Interviewer: An aspartate on a beta strand, with acidic and hydrophobic neighbours, marks the site on our target, a DNA polymerase beta domain protein from Desulfurobacteriaceae.

The target sequence is: MKGADVVRLLREKKDYLRREFGVKELLLFGSFARGDEGEESDVDLVVEFFPEYETFRNYMALKGYLEELLGRPLDLLVKGGIKRHFLTEIEKEALNV

The starting nanobody is: QVQLVESGGGSVQAGGSLRLSCAASGTGFRLKAVGWFRQAPGKEREGVAALTAKYGSTYYADSVKGRFTVSLDNAKNTVYLQMNSLKPEDTALYYCAAIVRNLNTRTPSLSQWYWGQGTQVTVSA

The two are predicted to dock like this:
């Protein structure tokens, strides 16, 4: 599975993710965004929720759904929980979904 | 297999502080995420705080934001929950939970949750 495949799968579900999980923005970063992923690489995503959806229950539900959809381990980061300097580094390589 | 052992619970007056610890032991695993859950008598278990191991991203329930801090010592495989400005409604059995990846397999798999036995926190008015 390549980064382009991850982006395609997520884009196919974009409306569903927005309606069911309140996903405002979803970014792919890390090895899958850079194109240097291996068979053992985790998928790295940053999510921004609409405010009323930013809950622990919703985060866990989204993480579970996306791991099943992608069939790979997922590192799912919430935008508001990322230190500023690290978010800047992520945004330099991120692919918008 | 992974074992999670919580410690640091106890009784404290409102406004006080406690620090919970959860040691993850075992071999052949990598922590993906760790979190704290709690269950008060007569209520459903709820998530309190979580942290992703690789990037240190944190998440907190609205009821504890600004008062609780989750952190992870990767060298010790120990997650902490610093609880400040405690209120009687924080009284609960606190569980450590972890999502791990089994390093003994090369096939990608869905994450698996492991739970501790819990540590009691009691906050009196």

How should I read the results?

Designer: Structures and binding changes alike come from computer predictions, not laboratory measurements. Each step makes substitutions in the parent, the best nanobody so far. Numbering is sequential along each chain, and the CDRs are the nanobody's variable loops.

Interviewer: Do Ser57Arg, Arg101Pro and Leu110Phe make the starting design a weaker binder?

Designer: Yes, it is predicted to be weaker. Neither design has a reliable placement on the target, so contacts cannot explain the difference. The starting design remains the parent.

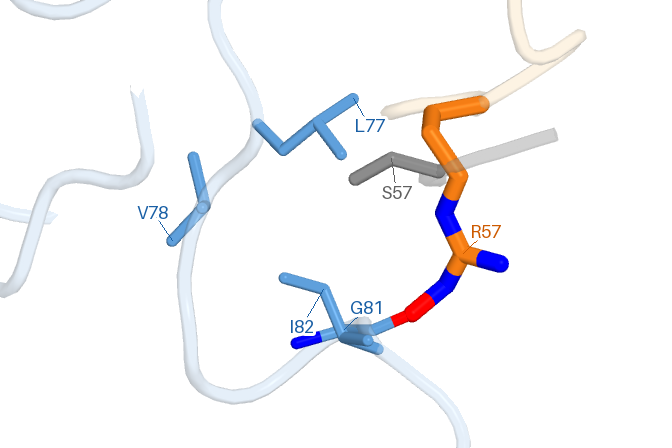
Ser57Arg, with the old side chain gray, the new one orange, and target Leu77, Val78, Gly81 and Ile82 blue. The close-ups each come from a single predicted structure, whose polar contacts are dashed; the discussion ignores those that don't recur across predictions.

Interviewer: What would you expect from Arg30Gln, Lys54Asp and Tyr55Leu?

Designer: I would expect weaker binding. CDR1 and CDR2 lose positive charge, and CDR2 an aromatic ring, but with the placement still uncertain, no contact accounts for the result. These are dropped.

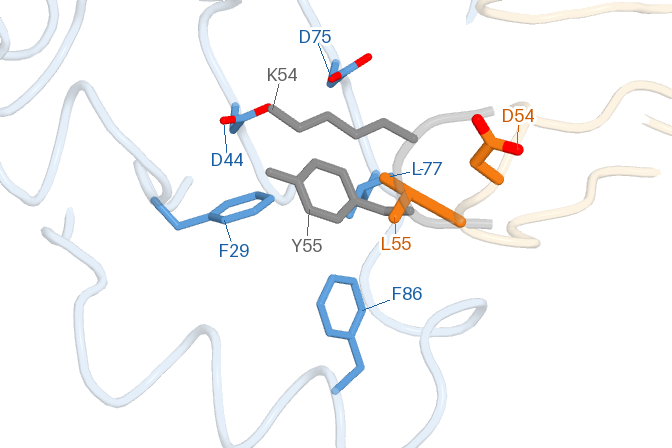
Tyr55Leu and Lys54Asp, with target Phe29, Asp44, Asp75, Leu77 and Phe86.

Interviewer: With Ser57Thr, Ile99Glu and Gln112Lys, is binding increased, decreased or unchanged?

Designer: Greatly increased, in the prediction, and the nanobody now takes a definite position. In CDR2, Thr57 rests against target Leu77, Gly81 and Ile82. In CDR3, Glu99 forms a salt bridge with target Lys63, though it lies near the similarly charged Glu67, while the binder's Lys112 makes no lasting contact. Threonine's extra methyl group and the new charge pair may both help, but neither is tested alone. This becomes the parent.

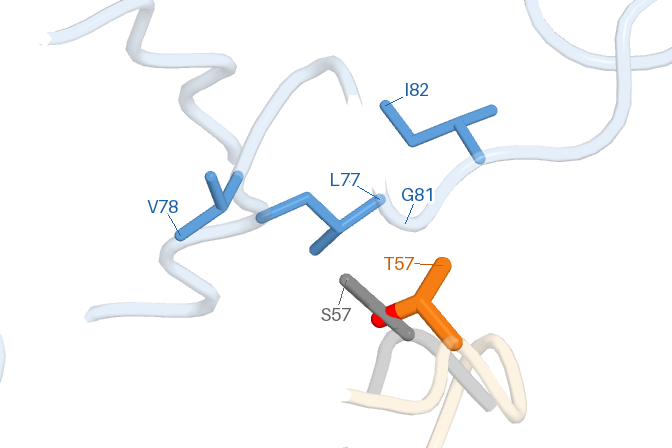
Ser57Thr, with target Leu77, Val78, Gly81 and Ile82.

Interviewer: Do Arg30Tyr, Thr57Asn and Thr58Asp weaken this new parent?

Designer: Yes, predicted binding is far weaker. Position 30 gives up its salt bridge to target Asp42. Asn57 keeps target Leu77 and hydrogen bonds to the Gly81 backbone, but loses Ile82, and the binder's Asp58 only grazes the surface. Binder Tyr59 also loses its hydrogen bond to the backbone of target Val78. The patch may prefer a less polar residue at 57. The parent stays.

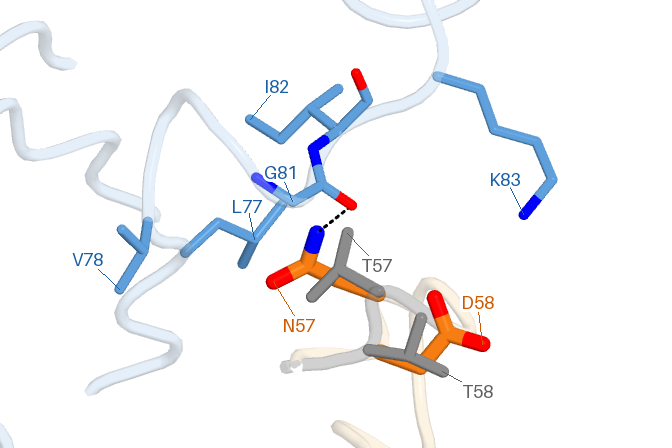
Thr57Asn and Thr58Asp, with target Leu77, Gly81, Ile82 and Lys83.

Interviewer: What should Thr58Ile and Ser109Asn do, if anything?

Designer: They are expected to weaken binding greatly. Ile58 gains contact with target Tyr59 and Leu77, but the binder's Thr57 leaves target Gly81 and Ile82, and the hydrogen bond to target Val78 goes. In CDR3, Asn109 only brushes target Pro73, where serine sits snugly. The isoleucine may gain its contacts by displacing its neighbours. Neither is kept.

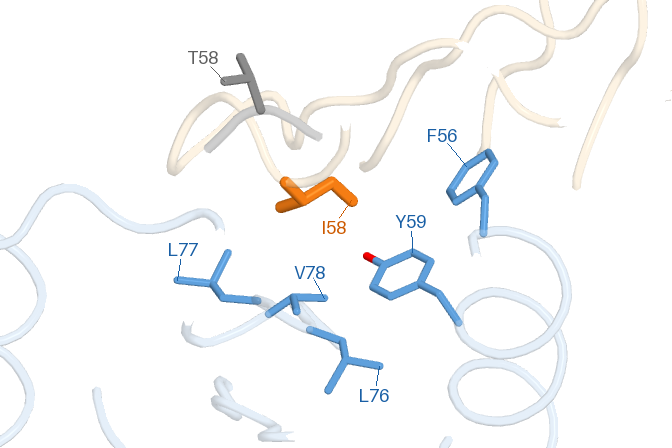
Thr58Ile, with target Phe56, Tyr59, Leu77 and Val78.

Interviewer: How would you classify Ala50Phe with Tyr55Asn, both in CDR2?

Designer: As a large decrease in computed binding. The parent's Tyr55 lies against target Phe29, Asp44, Asp75, Leu77 and Phe86, and hydrogen bonds to Asp44. Asparagine retains only Phe86. The binder's Phe50 keeps alanine's contact with target Phe56 and adds target Tyr59, which apparently does not compensate. The parent stands.

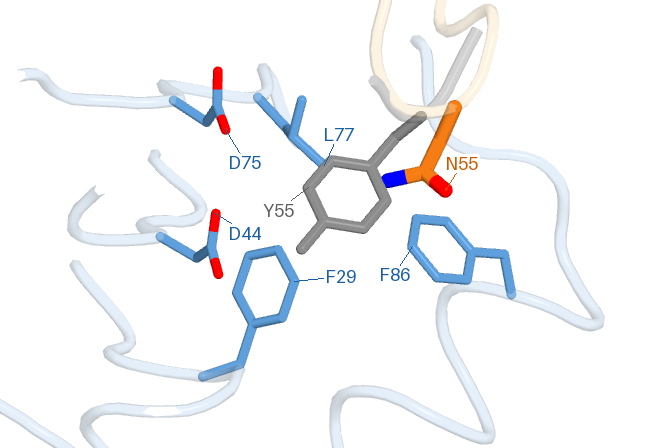
Tyr55Asn, with target Phe29, Asp44, Asp75, Leu77 and Phe86.

Interviewer: Do Tyr55Phe, Leu110Asn and Ser111His make a weaker binder?

Designer: Yes, far weaker as modelled, with no dependable placement. Phenylalanine keeps the ring but lacks the hydroxyl for bonding to target Asp44. In the parent's CDR3, Leu110 leans on target Glu67 and Ser111 hydrogen bonds to it, so the damage could arise in either loop. All are discarded.

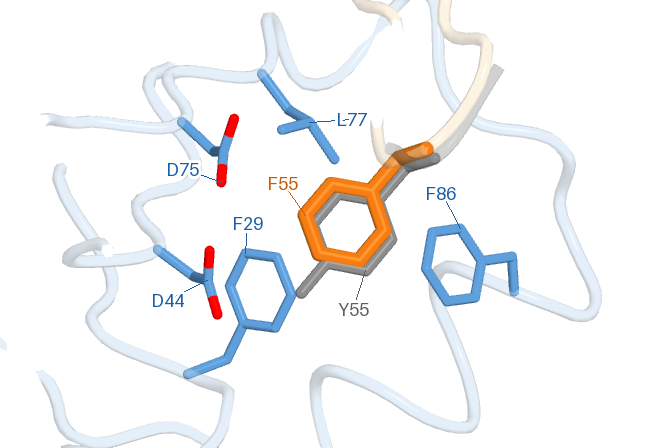
Tyr55Phe, with target Phe29, Asp44, Asp75, Leu77 and Phe86.

Interviewer: What do you expect of Lys54Met, Tyr59Phe and Ser111Arg?

Designer: Much weaker predicted binding. Neutral Met54 loses lysine's salt bridge to target Asp44. Phe59 spreads over the surface around target Phe56 but loses the hydrogen bond to the Val78 backbone. Arg111 trades serine's hydrogen bonds to target Glu67 for a salt bridge, and the binder's Arg30 parts from target Asp42. The new contacts seem not to repay the lost ones, and the parent is retained.

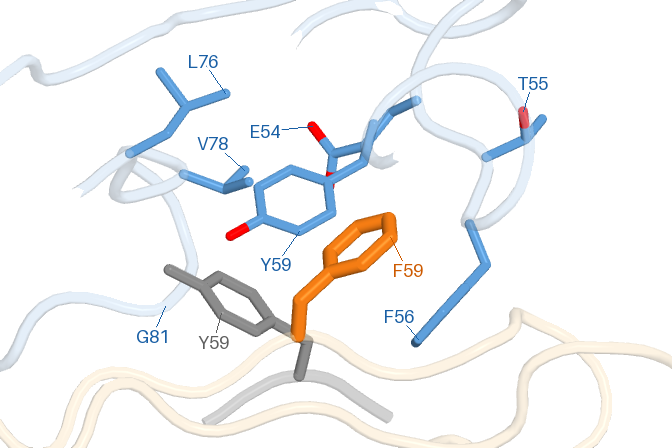
Tyr59Phe, with target Glu54, Thr55, Phe56, Tyr59 and Val78.

Interviewer: Classify the effect of Lys32Ser, Tyr55Leu and Ser111Ile.

Designer: Modelled binding is sharply decreased, and the nanobody has no settled position. The parent's Lys32, in CDR1, bridges target Asp42 and Asp75 and hydrogen bonds to the Leu74 backbone. Serine has neither its charge nor its reach, and the side chains of Leu55 and Ile111 cannot hydrogen bond. Any of these could matter, and none is kept.

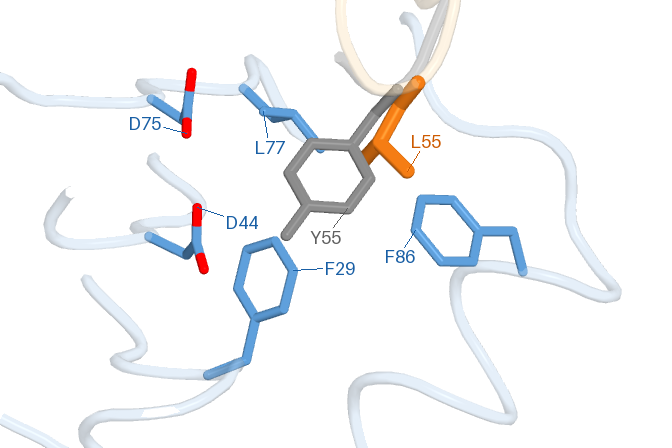
Tyr55Leu laid onto the parent's pose, with target Phe29, Asp44, Asp75, Leu77 and Phe86.

Interviewer: Is the binder weaker with Lys32Ala, Lys54Asn and Arg101Leu?

Designer: Yes, much weaker by prediction, with no clear binding arrangement. In the parent, CDR3's Arg101 pairs with target Glu40 and Asp42, while the lysines serve Asp42, Asp44 and Asp75. Removing these positive charges together probably spoils the match to an acidic surface. The parent stays.

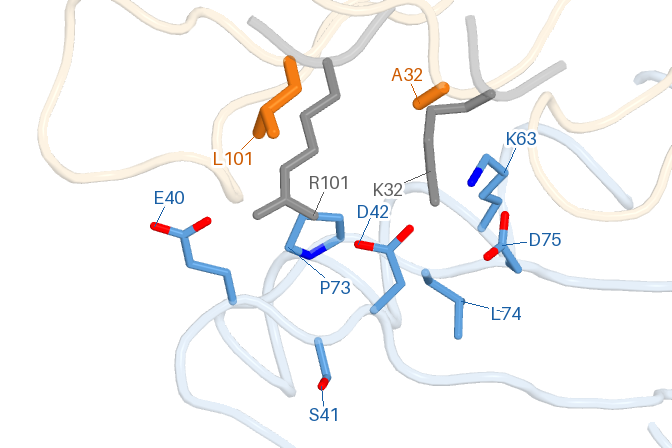
Arg101Leu and Lys32Ala, with target Glu40, Asp42, Pro73 and Asp75.

Interviewer: What would Lys32Arg and Ser109Ala do?

Designer: They are predicted to weaken binding greatly. Arg32 preserves lysine's bonds and adds contact with target Pro73, but approaches the target's positive Lys63. Ala109 loses serine's contact with that proline, and the binder's Arg101 leaves it too. These modest shifts do not readily explain so large a drop. The pair is set aside.

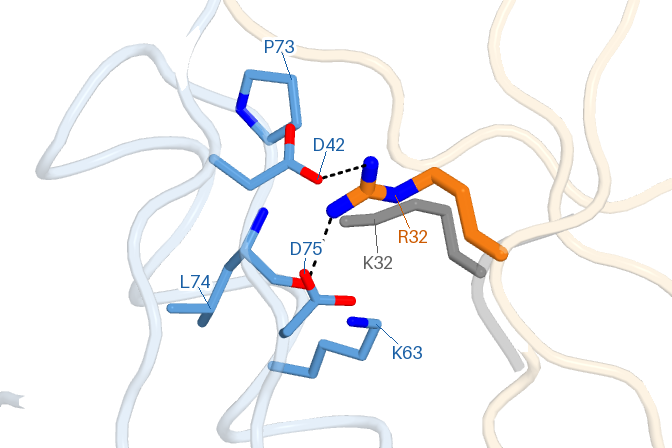
Lys32Arg, with target Asp42, Lys63, Pro73, Leu74 and Asp75.

Interviewer: Do Glu99Gly, Arg101Thr and Ser111Arg leave binding increased, decreased or unchanged?

Designer: Strongly decreased, as computed, and the placement becomes uncertain. CDR3 gives up the side chains that pair with target Lys63, Glu40 and Asp42, and the serine that bonds to Glu67. That plausibly leaves the loop unanchored, so the parent continues.

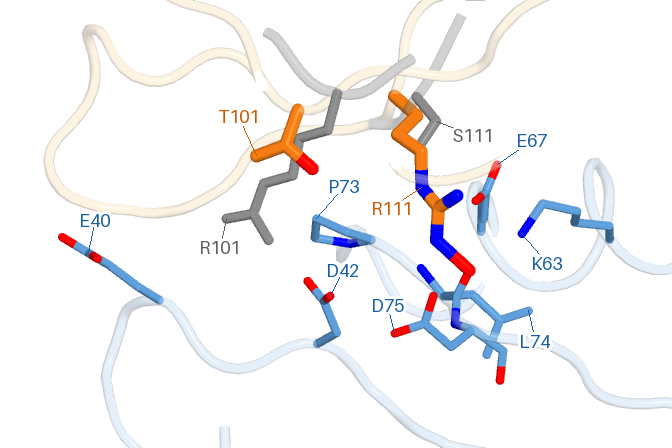
Ser111Arg and Arg101Thr, with target Glu40, Asp42, Lys63 and Glu67.

Interviewer: Do Arg30Tyr, Lys54Arg and Leu110Phe weaken binding?

Designer: Yes, it is predicted to be weaker. Tyr30 replaces a salt bridge to target Asp42 with a hydrogen bond. Arg54 keeps the bridge to target Asp44 and adds one to Asp75, while Phe110 reaches target Glu68 as well as Glu67. The lost charge may matter, but the contacts give no clear explanation. These are dropped.

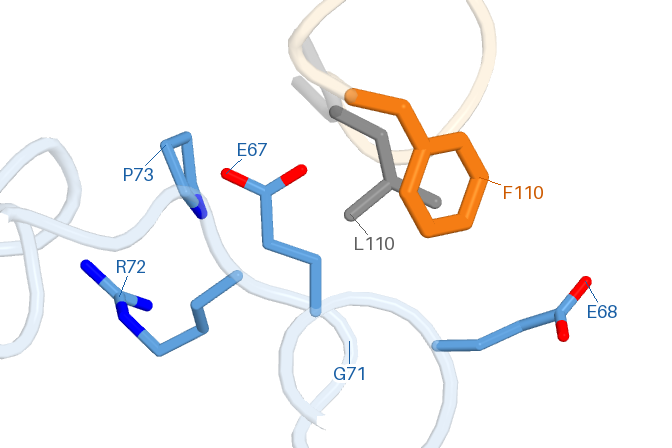
Leu110Phe, with target Glu67, Glu68, Gly71 and Pro73.

Interviewer: What is your expectation for Lys32Arg, Thr52Pro and Arg106Pro?

Designer: Far weaker modelled binding, without a trustworthy placement. The parent's Thr52 only skims target Tyr59, Leu76 and Leu77, and its Arg106 has no regular partner. Proline restricts the backbone and removes its amide hydrogen, so CDR2 or CDR3 may be distorted. The parent is unchanged.

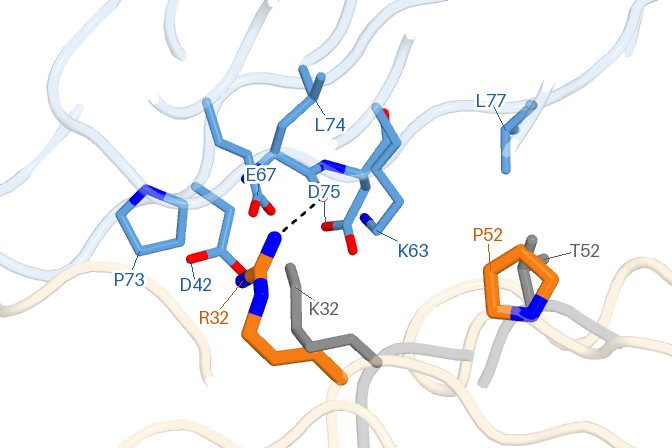
Lys32Arg and Thr52Pro, with target Asp42, Pro73, Asp75 and Leu77.

Interviewer: How do you classify Lys32Arg, Thr52Val and Ser109Pro?

Designer: Predicted binding is increased. Val52, shaped like threonine but nonpolar, settles against target Asp75 and Leu77. Arg32 keeps the bridges to target Asp42 and Asp75, and Pro109 only brushes target Pro73. Binder Tyr59 loses its bond to target Val78 but meets Glu54 and Thr55, while binder Thr57 exchanges target Gly81 for Phe86. Since Lys32Arg also appears in losing steps, valine's fit or a stiffer CDR3 is the likelier cause, though neither is isolated. This becomes the parent.

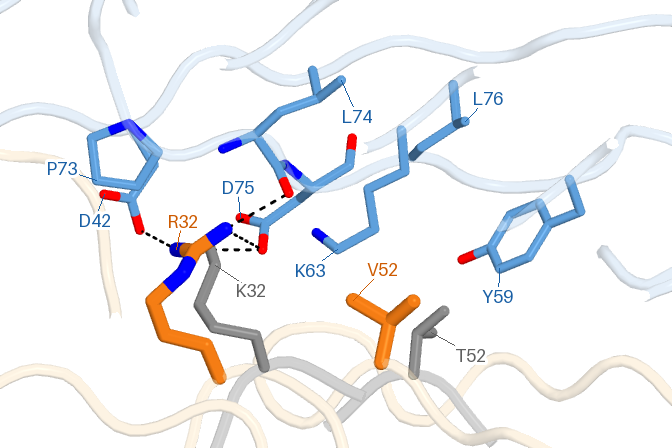
Lys32Arg and Thr52Val, with target Asp42, Tyr59, Pro73 and Asp75.

Interviewer: Do Arg30Asn and Arg32Tyr make that a weaker binder?

Designer: Yes, far weaker in the prediction. Position 30 now has no persistent contact with either side chain. Tyr32 hydrogen bonds to target Asp42 and touches Pro73, but cannot form arginine's salt bridges, and the binder's Val52 slips off target Leu77. This suggests that position 32 needs its charge. Neither is adopted.

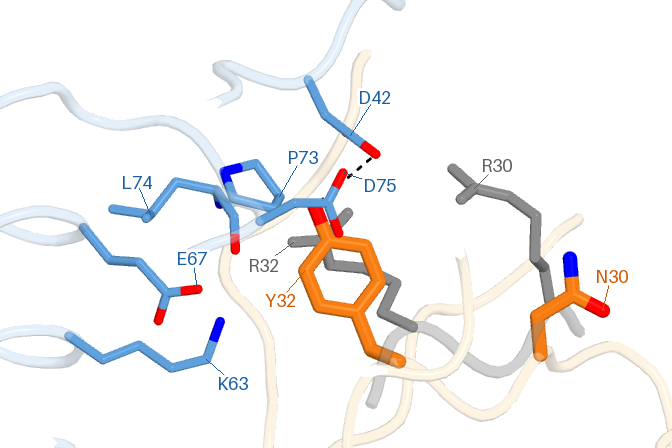
Arg32Tyr and Arg30Asn, with target Asp42, Pro73, Leu74 and Asp75.

Interviewer: What would you expect Thr58Pro and Trp113Tyr to do?

Designer: I would expect them to strengthen binding. Pro58 grazes target Gly81, as threonine does. In CDR3, Tyr113 gives up tryptophan's contact with target Met60 and just reaches Lys63, while the binder's Thr57 leaves target Phe86. The contacts do not explain the gain, though proline might steady CDR2. Both are carried forward.

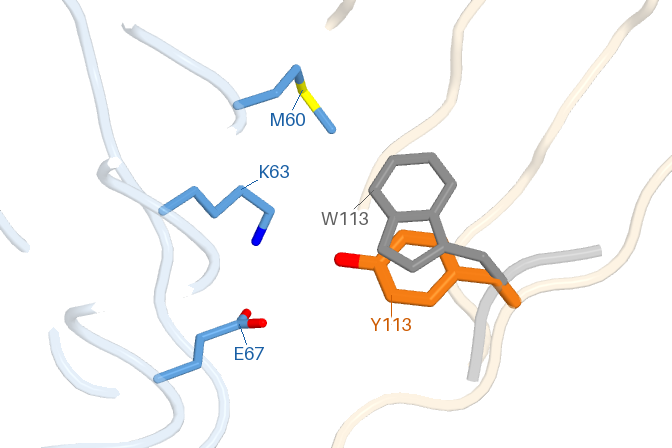
Trp113Tyr, with target Met60, Lys63 and Glu67.

Interviewer: Which design is best overall?

Designer: This one, carrying Lys32Arg, Thr52Val, Ser57Thr, Thr58Pro, Ile99Glu, Ser109Pro, Gln112Lys and Trp113Tyr. It is predicted to bind far better than the start, with a confidently modelled interface.

Its sequence is: QVQLVESGGGSVQAGGSLRLSCAASGTGFRLRAVGWFRQAPGKEREGVAALVAKYGTPYYADSVKGRFTVSLDNAKNTVYLQMNSLKPEDTALYYCAAEVRNLNTRTPPLSKYYWGQGTQVTVSA

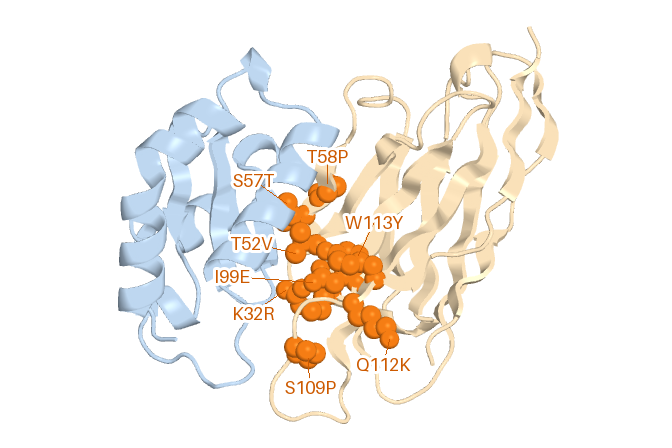
The whole final complex, with the target pale blue, the binder pale orange and side chains that differ from the start as orange spheres.

Interviewer: So what does this target want from a binder?

Designer: The predictions favor positive side chains facing its acidic patch: arginine or lysine at 32 for target Asp42 and Asp75, Lys54 for target Asp44, and Arg101 for target Glu40. Along the helix, they favor Glu99 opposite target Lys63 and a small hydrogen bonding Ser111 opposite target Glu67.

They also favor tyrosine at 55, which both bonds to target Asp44 and lies against Phe29, Leu77 and Phe86. The binder's compact Val52 and Thr57 meet target Leu77, while its Phe37, Ala50 and Tyr59 cover target Phe56.

Because the substitutions come in groups, each preference is an inference. With that limit, the predictions argue against neutralizing binder positions 32, 54 or 101, replacing Tyr55, or enlarging Ser111. Proline depends on its place, accompanying gains at 58 and 109 but losses at 52, 101 and 106.